Mutating a minibinder against a lipoprotein

The target is the lipoprotein with Yx(FWY)xxD motif.

Target sequence: MALALGLVAPSAFAPSAFAQGAMPAKTGQSAGGPVLTDSKGMTLYVFDRDSGGKSACNGQCATNWPPLMAPAGAKAMGDYTVVTRDDGTMQWAYKGKPLYGWAKDGKPGDTTGDGVNNVWHVARP

Starting binder sequence: QLSEEEREFRKQMYGYMRQLLKQGYSPEQVLESFKDHPEYRRIFRRYLRILEKKGKIPAGAAKQ

The predicted pose of the binder on its target:
Amino acid sequence: MALALGLVAPSAFAPSAFAQGAMPAKTGQSAGGPVLTDSKGMTLYVFDRDSGGKSACNGQCATNWPPLMAPAGAKAMGDYTVVTRDDGTMQWAYKGKPLYGWAKDGKPGDTTGDGVNNVWHVARP
Amino acid sequence: QLSEEEREFRKQMYGYMRQLLKQGYSPEQVLESFKDHPEYRRIFRRYLRILEKKGKIPAGAAKQ
Repeated sequence: MALALGLVAPSAFAPSAFAQGAMPAKTGQSAGGPVLTDSKGMTLYVFDRDSGGKSACNGQCATNWPPLMAPAGAKAMGDYTVVTRDDGTMQWAYKGKPLYGWAKDGKPGDTTGDGVNNVWHVARP
Repeated sequence: QLSEEEREFRKQMYGYMRQLLKQGYSPEQVLESFKDHPEYRRIFRRYLRILEKKGKIPAGAAKQ
């Protein structure tokens, strides 16, 4: 019986390609404490007018606050779920709240979108 | 023959796919996530060919 089967363990295909190596957001640091960030460390935000897991931020709103896009076949991952936007594209949500960036943040750690129009807030873990 | 609606759909999908890549998803990750969406896979492969011709990704990457 051949006992060398342990040298062929290609078990990292599907999980590493999508679920494990591509978490939708990371935890980053800001002056106000921990925040959710995209893969580049840029702060993510939530919008008070979103409801029922649906984004109300479309058109110019989405240009200013770019959605954190999800691939079409993406599966829920812990507190992250996928919502369908009005145009049929997919967006990540955290604890049911769709996630966005802010076009005016310039570097990791910036939270300049917090409190904008009293309806935008930093997303916290 | 592409209709105006089909042209606009492709344009929207290219923007979406560009954003996914900008966010850090690899071409392989995006293709795998679209495994149950053949139309999205075909559009994405076309987008990758455009990027390849522009020198934005290595030759042959679009053939997966």

All structures and changes in binding described here come from computation, not from experiment.

1. Q: With the starting binder as the working design, what follows from K to L at position 22 and Q to L at position 23? A: Predicted binding is much weaker, and no reliable complex emerges. In the binder's first helix, K22 hydrogen-bonds through its backbone to target K40, while Q23 lies against target L68 and M69 and bonds to the M69 backbone. Leucine lacks glutamine's amide, a plausible cause, though the two mutations are not separated.

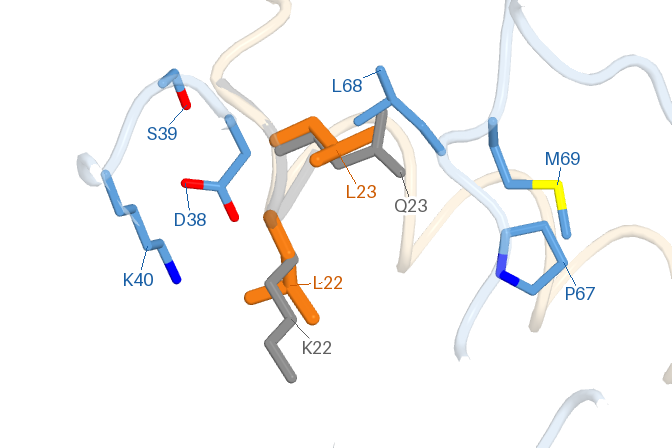
Leucines 22 and 23, overlaid on the earlier pose near target S39, K40 and M69, with old side chains gray, new ones orange and target residues blue. Dashes in these pictures mark polar contacts in a single prediction; the discussion ignores those that don't recur across predictions.

2. Q: What about K to Q at position 22 with Q to Y at position 23? A: The pair is predicted to impair binding severely, leaving the binder's placement uncertain. Tyrosine can form hydrogen bonds, but its bulky ring may not fit where Q23 reaches the backbone of target M69.

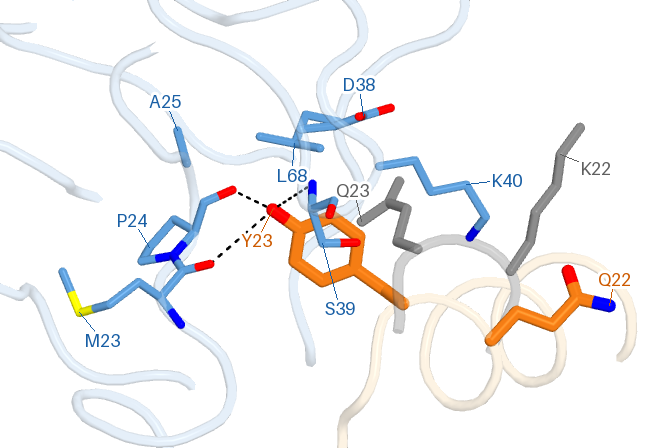
Glutamine 22 and tyrosine 23 with target D38, S39, K40 and L68.

3. Q: How do Y to K at position 25 and F to M at position 34 fare? A: Predicted affinity is far lower, with no dependable structure. Binder Y25, in a loop, and F34, in the second helix, both rest against target P71, and Y25 hydrogen-bonds to target W92. Aromatic faces suit a proline ring, and flexible chains probably replace them poorly.

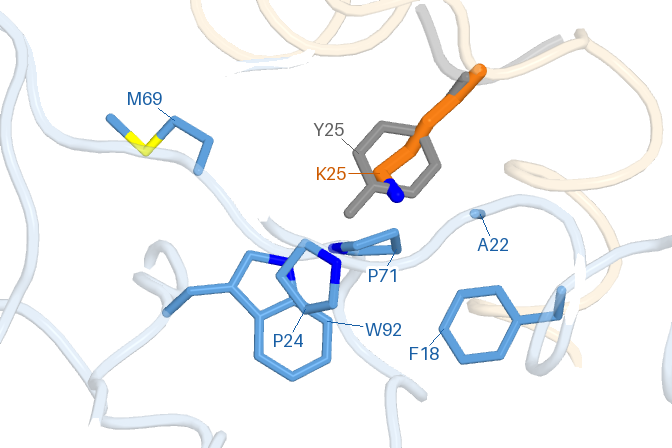
Lysine 25, overlaid on the earlier pose near target P71 and W92.

4. Q: What is the effect of M to T at position 13 and Y to F at position 25? A: They are predicted to be strongly deleterious, and the new contacts cannot be trusted. Phenylalanine keeps the ring but lacks the hydroxyl for bonding to target W92. That loss may matter, although binder M13 grazes target T89 and threonine could also unsettle the first helix.

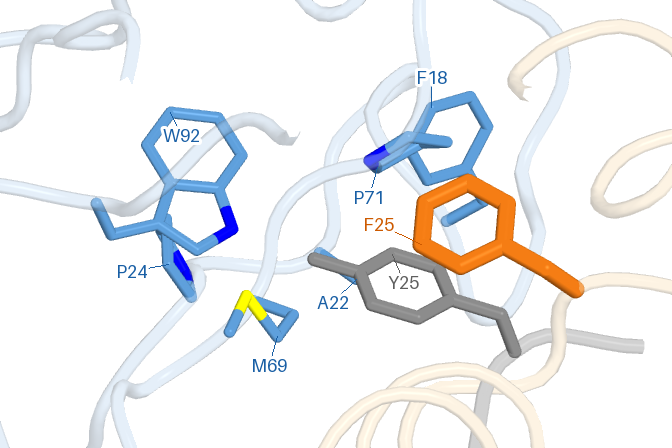
Phenylalanine 25 with target F18, P71 and W92.

5. Q: What happens with L to I at position 20 and G to Y at position 24? A: Predicted binding is far weaker, without a clear binding arrangement. Binder L20 covers target M69, A70 and P71, whereas G24 only brushes target S39. Isoleucine branches closer to the backbone and may fit less well, and tyrosine may strain a loop that relies on glycine's flexibility.

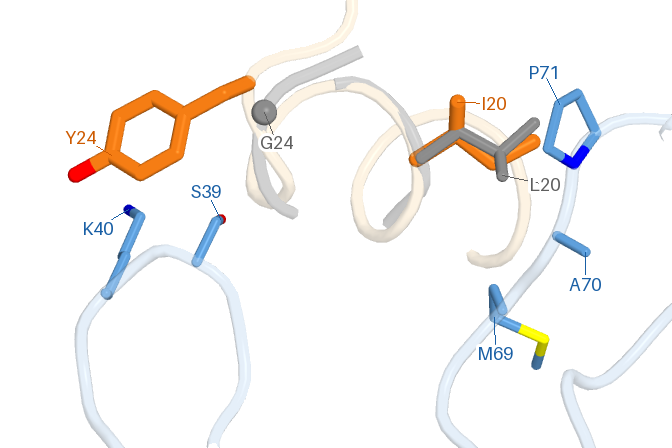
Isoleucine 20 and tyrosine 24 with target S39, M69, A70 and P71.

6. Q: A candidate carries K to A at position 22, S to Y at position 33 and F to Y at position 34. How does it compare? A: Its predicted affinity is much lower, and its placement is unreliable. Originally, binder S33 meets target F18 and P71, and F34 meets target P71 and A72. Added bulk or a buried hydroxyl could disturb this patch, but no single mutation can be blamed.

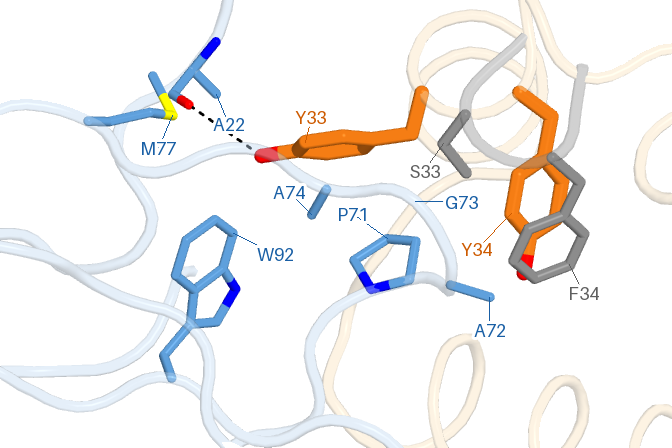
Tyrosines 33 and 34 with target P71, A72, G73 and A74.

7. Q: What comes of K to Q at position 22 and Q to D at position 23? A: This is predicted to impair binding greatly, with no credible complex. Aspartate is shorter than glutamine, and its charged side chain cannot donate a hydrogen bond to the backbone of target M69. This again suggests a need for Q23, although position 22 has changed alongside it each time.

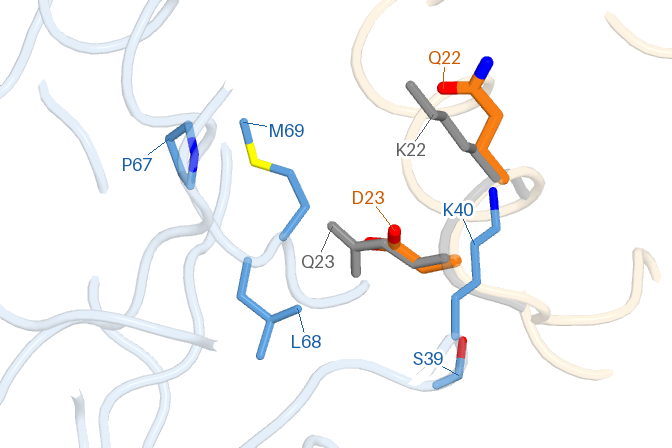
Glutamine 22 and aspartate 23, overlaid on the earlier pose near target K40, L68 and M69.

8. Q: How does the binder respond to Y to Q at position 25, Q to N at position 29 and H to F at position 37? A: Predicted binding is much weaker, and the geometry is unresolved. The original residues touch target P71 and W92, A17, and A72, respectively. Losing the Y25 ring is a reasonable explanation, but the other mutations may contribute.

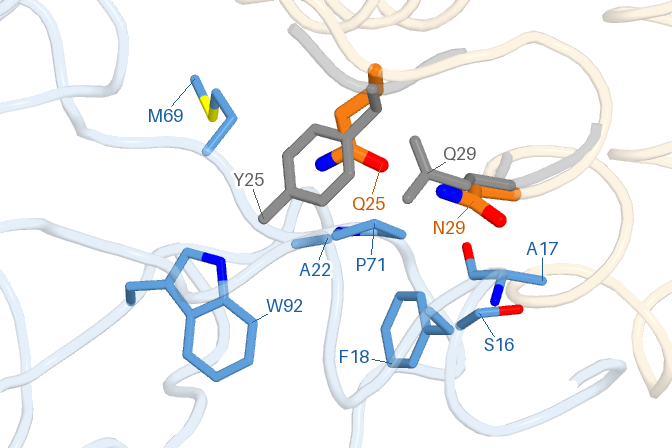
Glutamine 25 and asparagine 29, overlaid on the earlier pose near target A17, P71 and W92.

9. Q: And Y to I at position 25 with Q to F at position 29? A: The combination is predicted to be highly deleterious and yields no trustworthy structure. Neither new side chain can hydrogen-bond, as Y25 does to target W92 and Q29 to the backbone of target A17. Hydrophobicity alone seems a poor substitute.

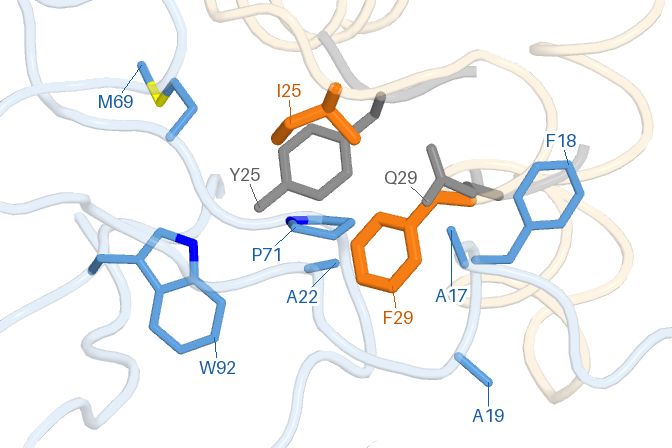
Isoleucine 25 and phenylalanine 29 with target A17, F18, P71 and W92.

10. Q: What do L to Q at position 20 and F to E at position 34 do? A: Predicted affinity is far lower, with no settled placement, so the starting binder remains the working design. L20 and F34 together cover the nonpolar target stretch from M69 to A72. Burying an amide and a charge there probably costs favorable interactions with water.

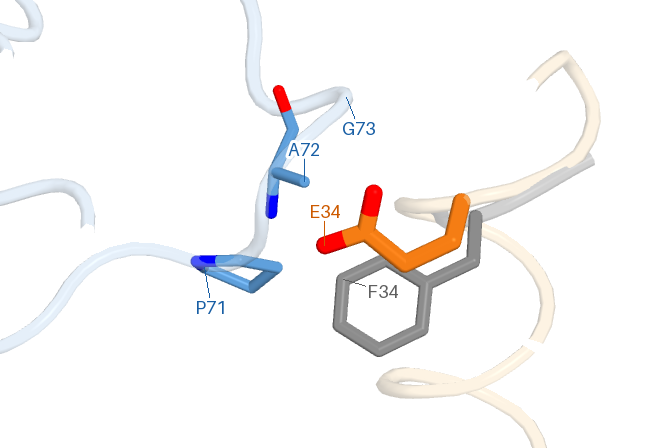
Glutamate 34, overlaid on the earlier pose near target P71, A72 and G73.

11. Q: What results from Y to R at position 40 and A to V at position 61? A: They are predicted to improve binding, and both enter the working design. Binder Y40 touches target A72, but R40 has no lasting contact in this candidate, nor does either residue at position 61. Binder Q29 also loses its bond to target A17. The contacts do not explain the gain.

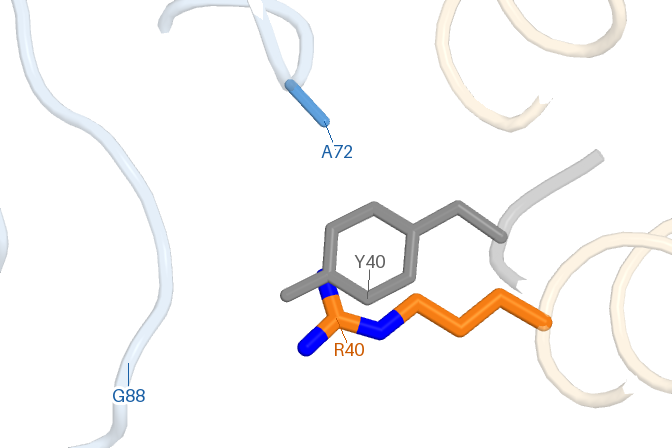
Arginine 40 with target A72 and G88.

12. Q: How do E to R at position 8 and Q to I at position 12 compare? A: Predicted binding is stronger, and both mutations are kept. Position 8 has no persistent target contact before or after, while I12 lies against target D87 as Q12 did. The more positive charge may suit that acidic neighborhood, or isoleucine may fit more snugly, but neither effect is isolated.

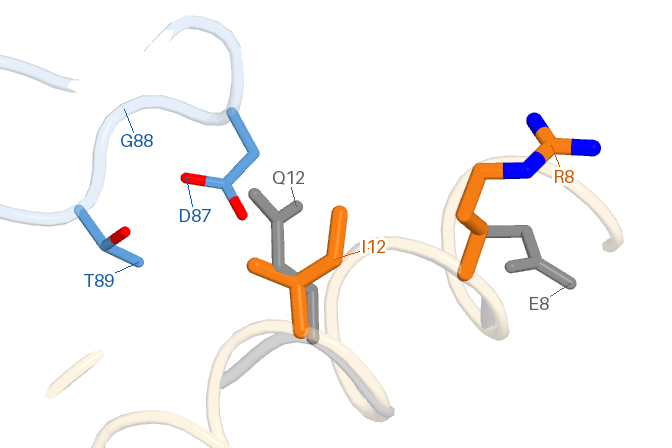
Arginine 8 and isoleucine 12 with target D87, G88 and T89.

13. Q: What follows from K to E at position 22 and K to A at position 63? A: The pair is predicted to be roughly neutral and is not adopted. Binder E22 retains the bond to target K40, and position 63 has no stable contact either way. The charge reversal is presumably tolerated because that bond uses the binder's backbone.

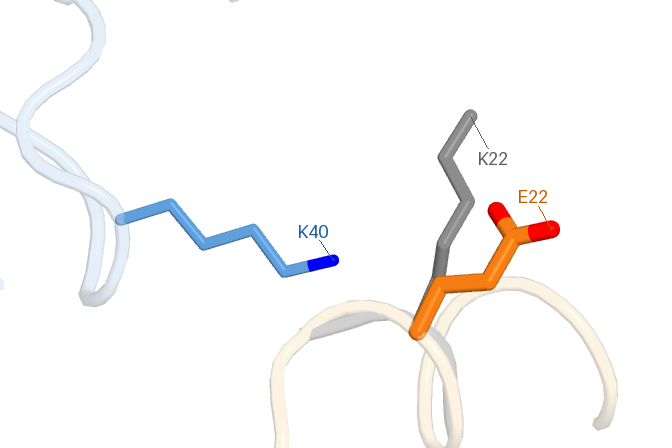
Glutamate 22 with target K40.

14. Q: What if K to E at position 22 comes with F to Y at position 34? A: Predicted affinity is lower, and the working design stands. Binder E22 still bonds to target K40 and Y34 still meets target A72, but binder S33 loses touch with A72. Since E22 appears tolerated in the previous candidate, the added hydroxyl beside a nonpolar surface is the likelier cause.

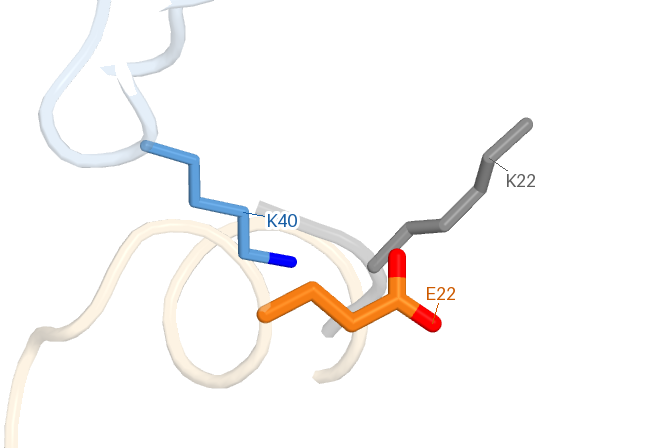
Glutamate in place of lysine 22, beside target K40.

15. Q: What is the result of L to I at position 20 and S to G at position 33? A: Predicted binding is much weaker, so neither is kept. Binder I20 reaches target M69 and P71 but loses A70. Where S33 rests against target P71 and A72, glycine only skims A72 and G73, and it may loosen the helix. A bond that binder Q19 makes to the target P67 backbone in the working design also disappears. Thinner coverage of this target loop could explain the result.

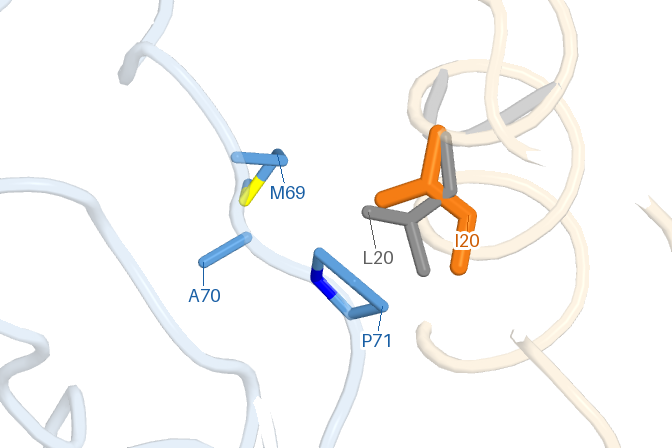
Isoleucine 20 near target M69, A70 and P71, with the old binder overlaid on the new pose.

16. Q: How about M to N at position 17, S to Y at position 33 and I to L at position 57? A: Predicted affinity is higher, and all three join the working design. Binder Y33 meets target P71 and A74, where serine met P71 and A72. Binder F34 regains target P71, and H37 and R40 reach target A72, although Q19 loses its bond to target P67. Positions 17 and 57 have no lasting target contact, so the new ring is a plausible but unproven cause. Tyrosine 33 is also in candidate 6, so its context evidently matters.

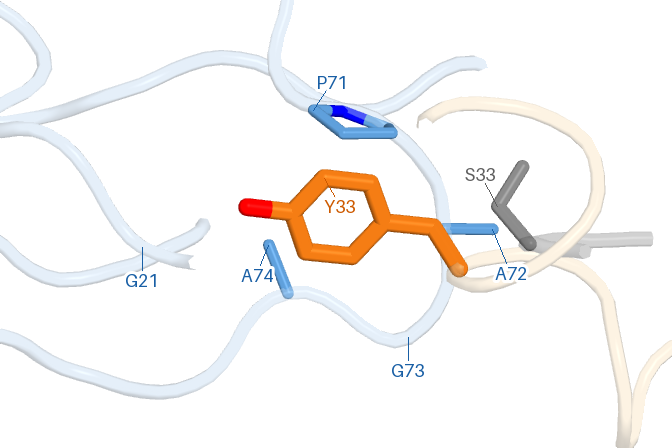
Tyrosine 33 with target P71, A72, G73 and A74.

17. Q: What happens with Q to R at position 19, L to I at position 20 and S to A at position 26? A: The set is predicted to be strongly deleterious and is dropped. Binder R19 keeps target M69, adds P66 and bonds to the P67 backbone, while position 26 stays out of contact. I20, however, holds only target P71, losing M69 and A70. Every candidate with I20 has fared poorly, suggesting that leucine's shape matters.

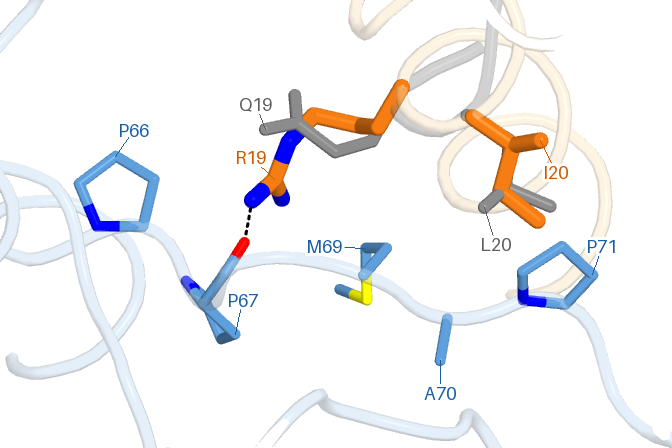
Arginine 19 and isoleucine 20 with target P66, P67, M69, A70 and P71.

18. Q: How do L to Q at position 20 and E to M at position 28 fare? A: They are predicted to impair binding sharply, giving no reliable complex, and the working design is unchanged. Binder E28 has no regular target contact, so the likelier cause is a polar amide replacing leucine against target M69, A70 and P71.

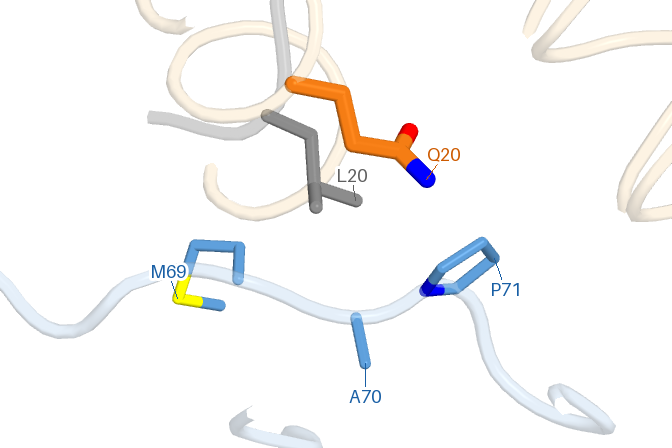
Glutamine 20 with target M69, A70 and P71.

The best design is candidate 16, which also carries the mutations of candidates 11 and 12. Its predicted binding is far stronger than the starting binder's, and its interface is modelled with confidence.

Final sequence: QLSEEERRFRKIMYGYNRQLLKQGYSPEQVLEYFKDHPERRRIFRRYLRILEKKGKLPAGVAKQ

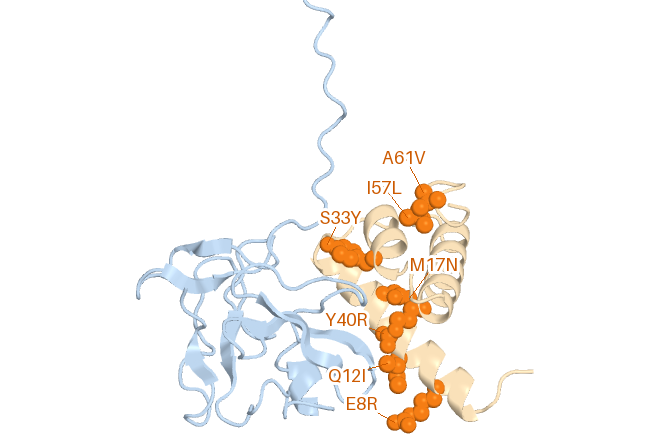
The final complex, with the target pale blue, the binder pale orange and side chains that differ from the start as orange spheres.

The predictions favor a binder that covers the target loop from M69 to A74 with nonpolar surfaces and hydrogen-bonds to its exposed backbone. In the binder's first helix, this means leucine at position 20 against target M69, A70 and P71, and glutamine at position 23 for the M69 backbone. Binder Y16 bonds to the backbone of target A70 and A72 and looks central, though it is never varied. Around target P71, the favored binder residues are aromatic: tyrosine at position 25, which also bonds to target W92, tyrosine at position 33 and phenylalanine at position 34.

The edges appear more permissive. Binder position 22 bonds through its backbone and accepts glutamate. In the final model, I12 meets target D87, while R40 touches target A72 and bonds to the G88 backbone.

The predictions disfavor isoleucine or glutamine at position 20, the tested replacements for Q23 and Y25, and methionine, glutamate or tyrosine at position 34. Because every candidate combines mutations, these preferences for single positions remain inferences.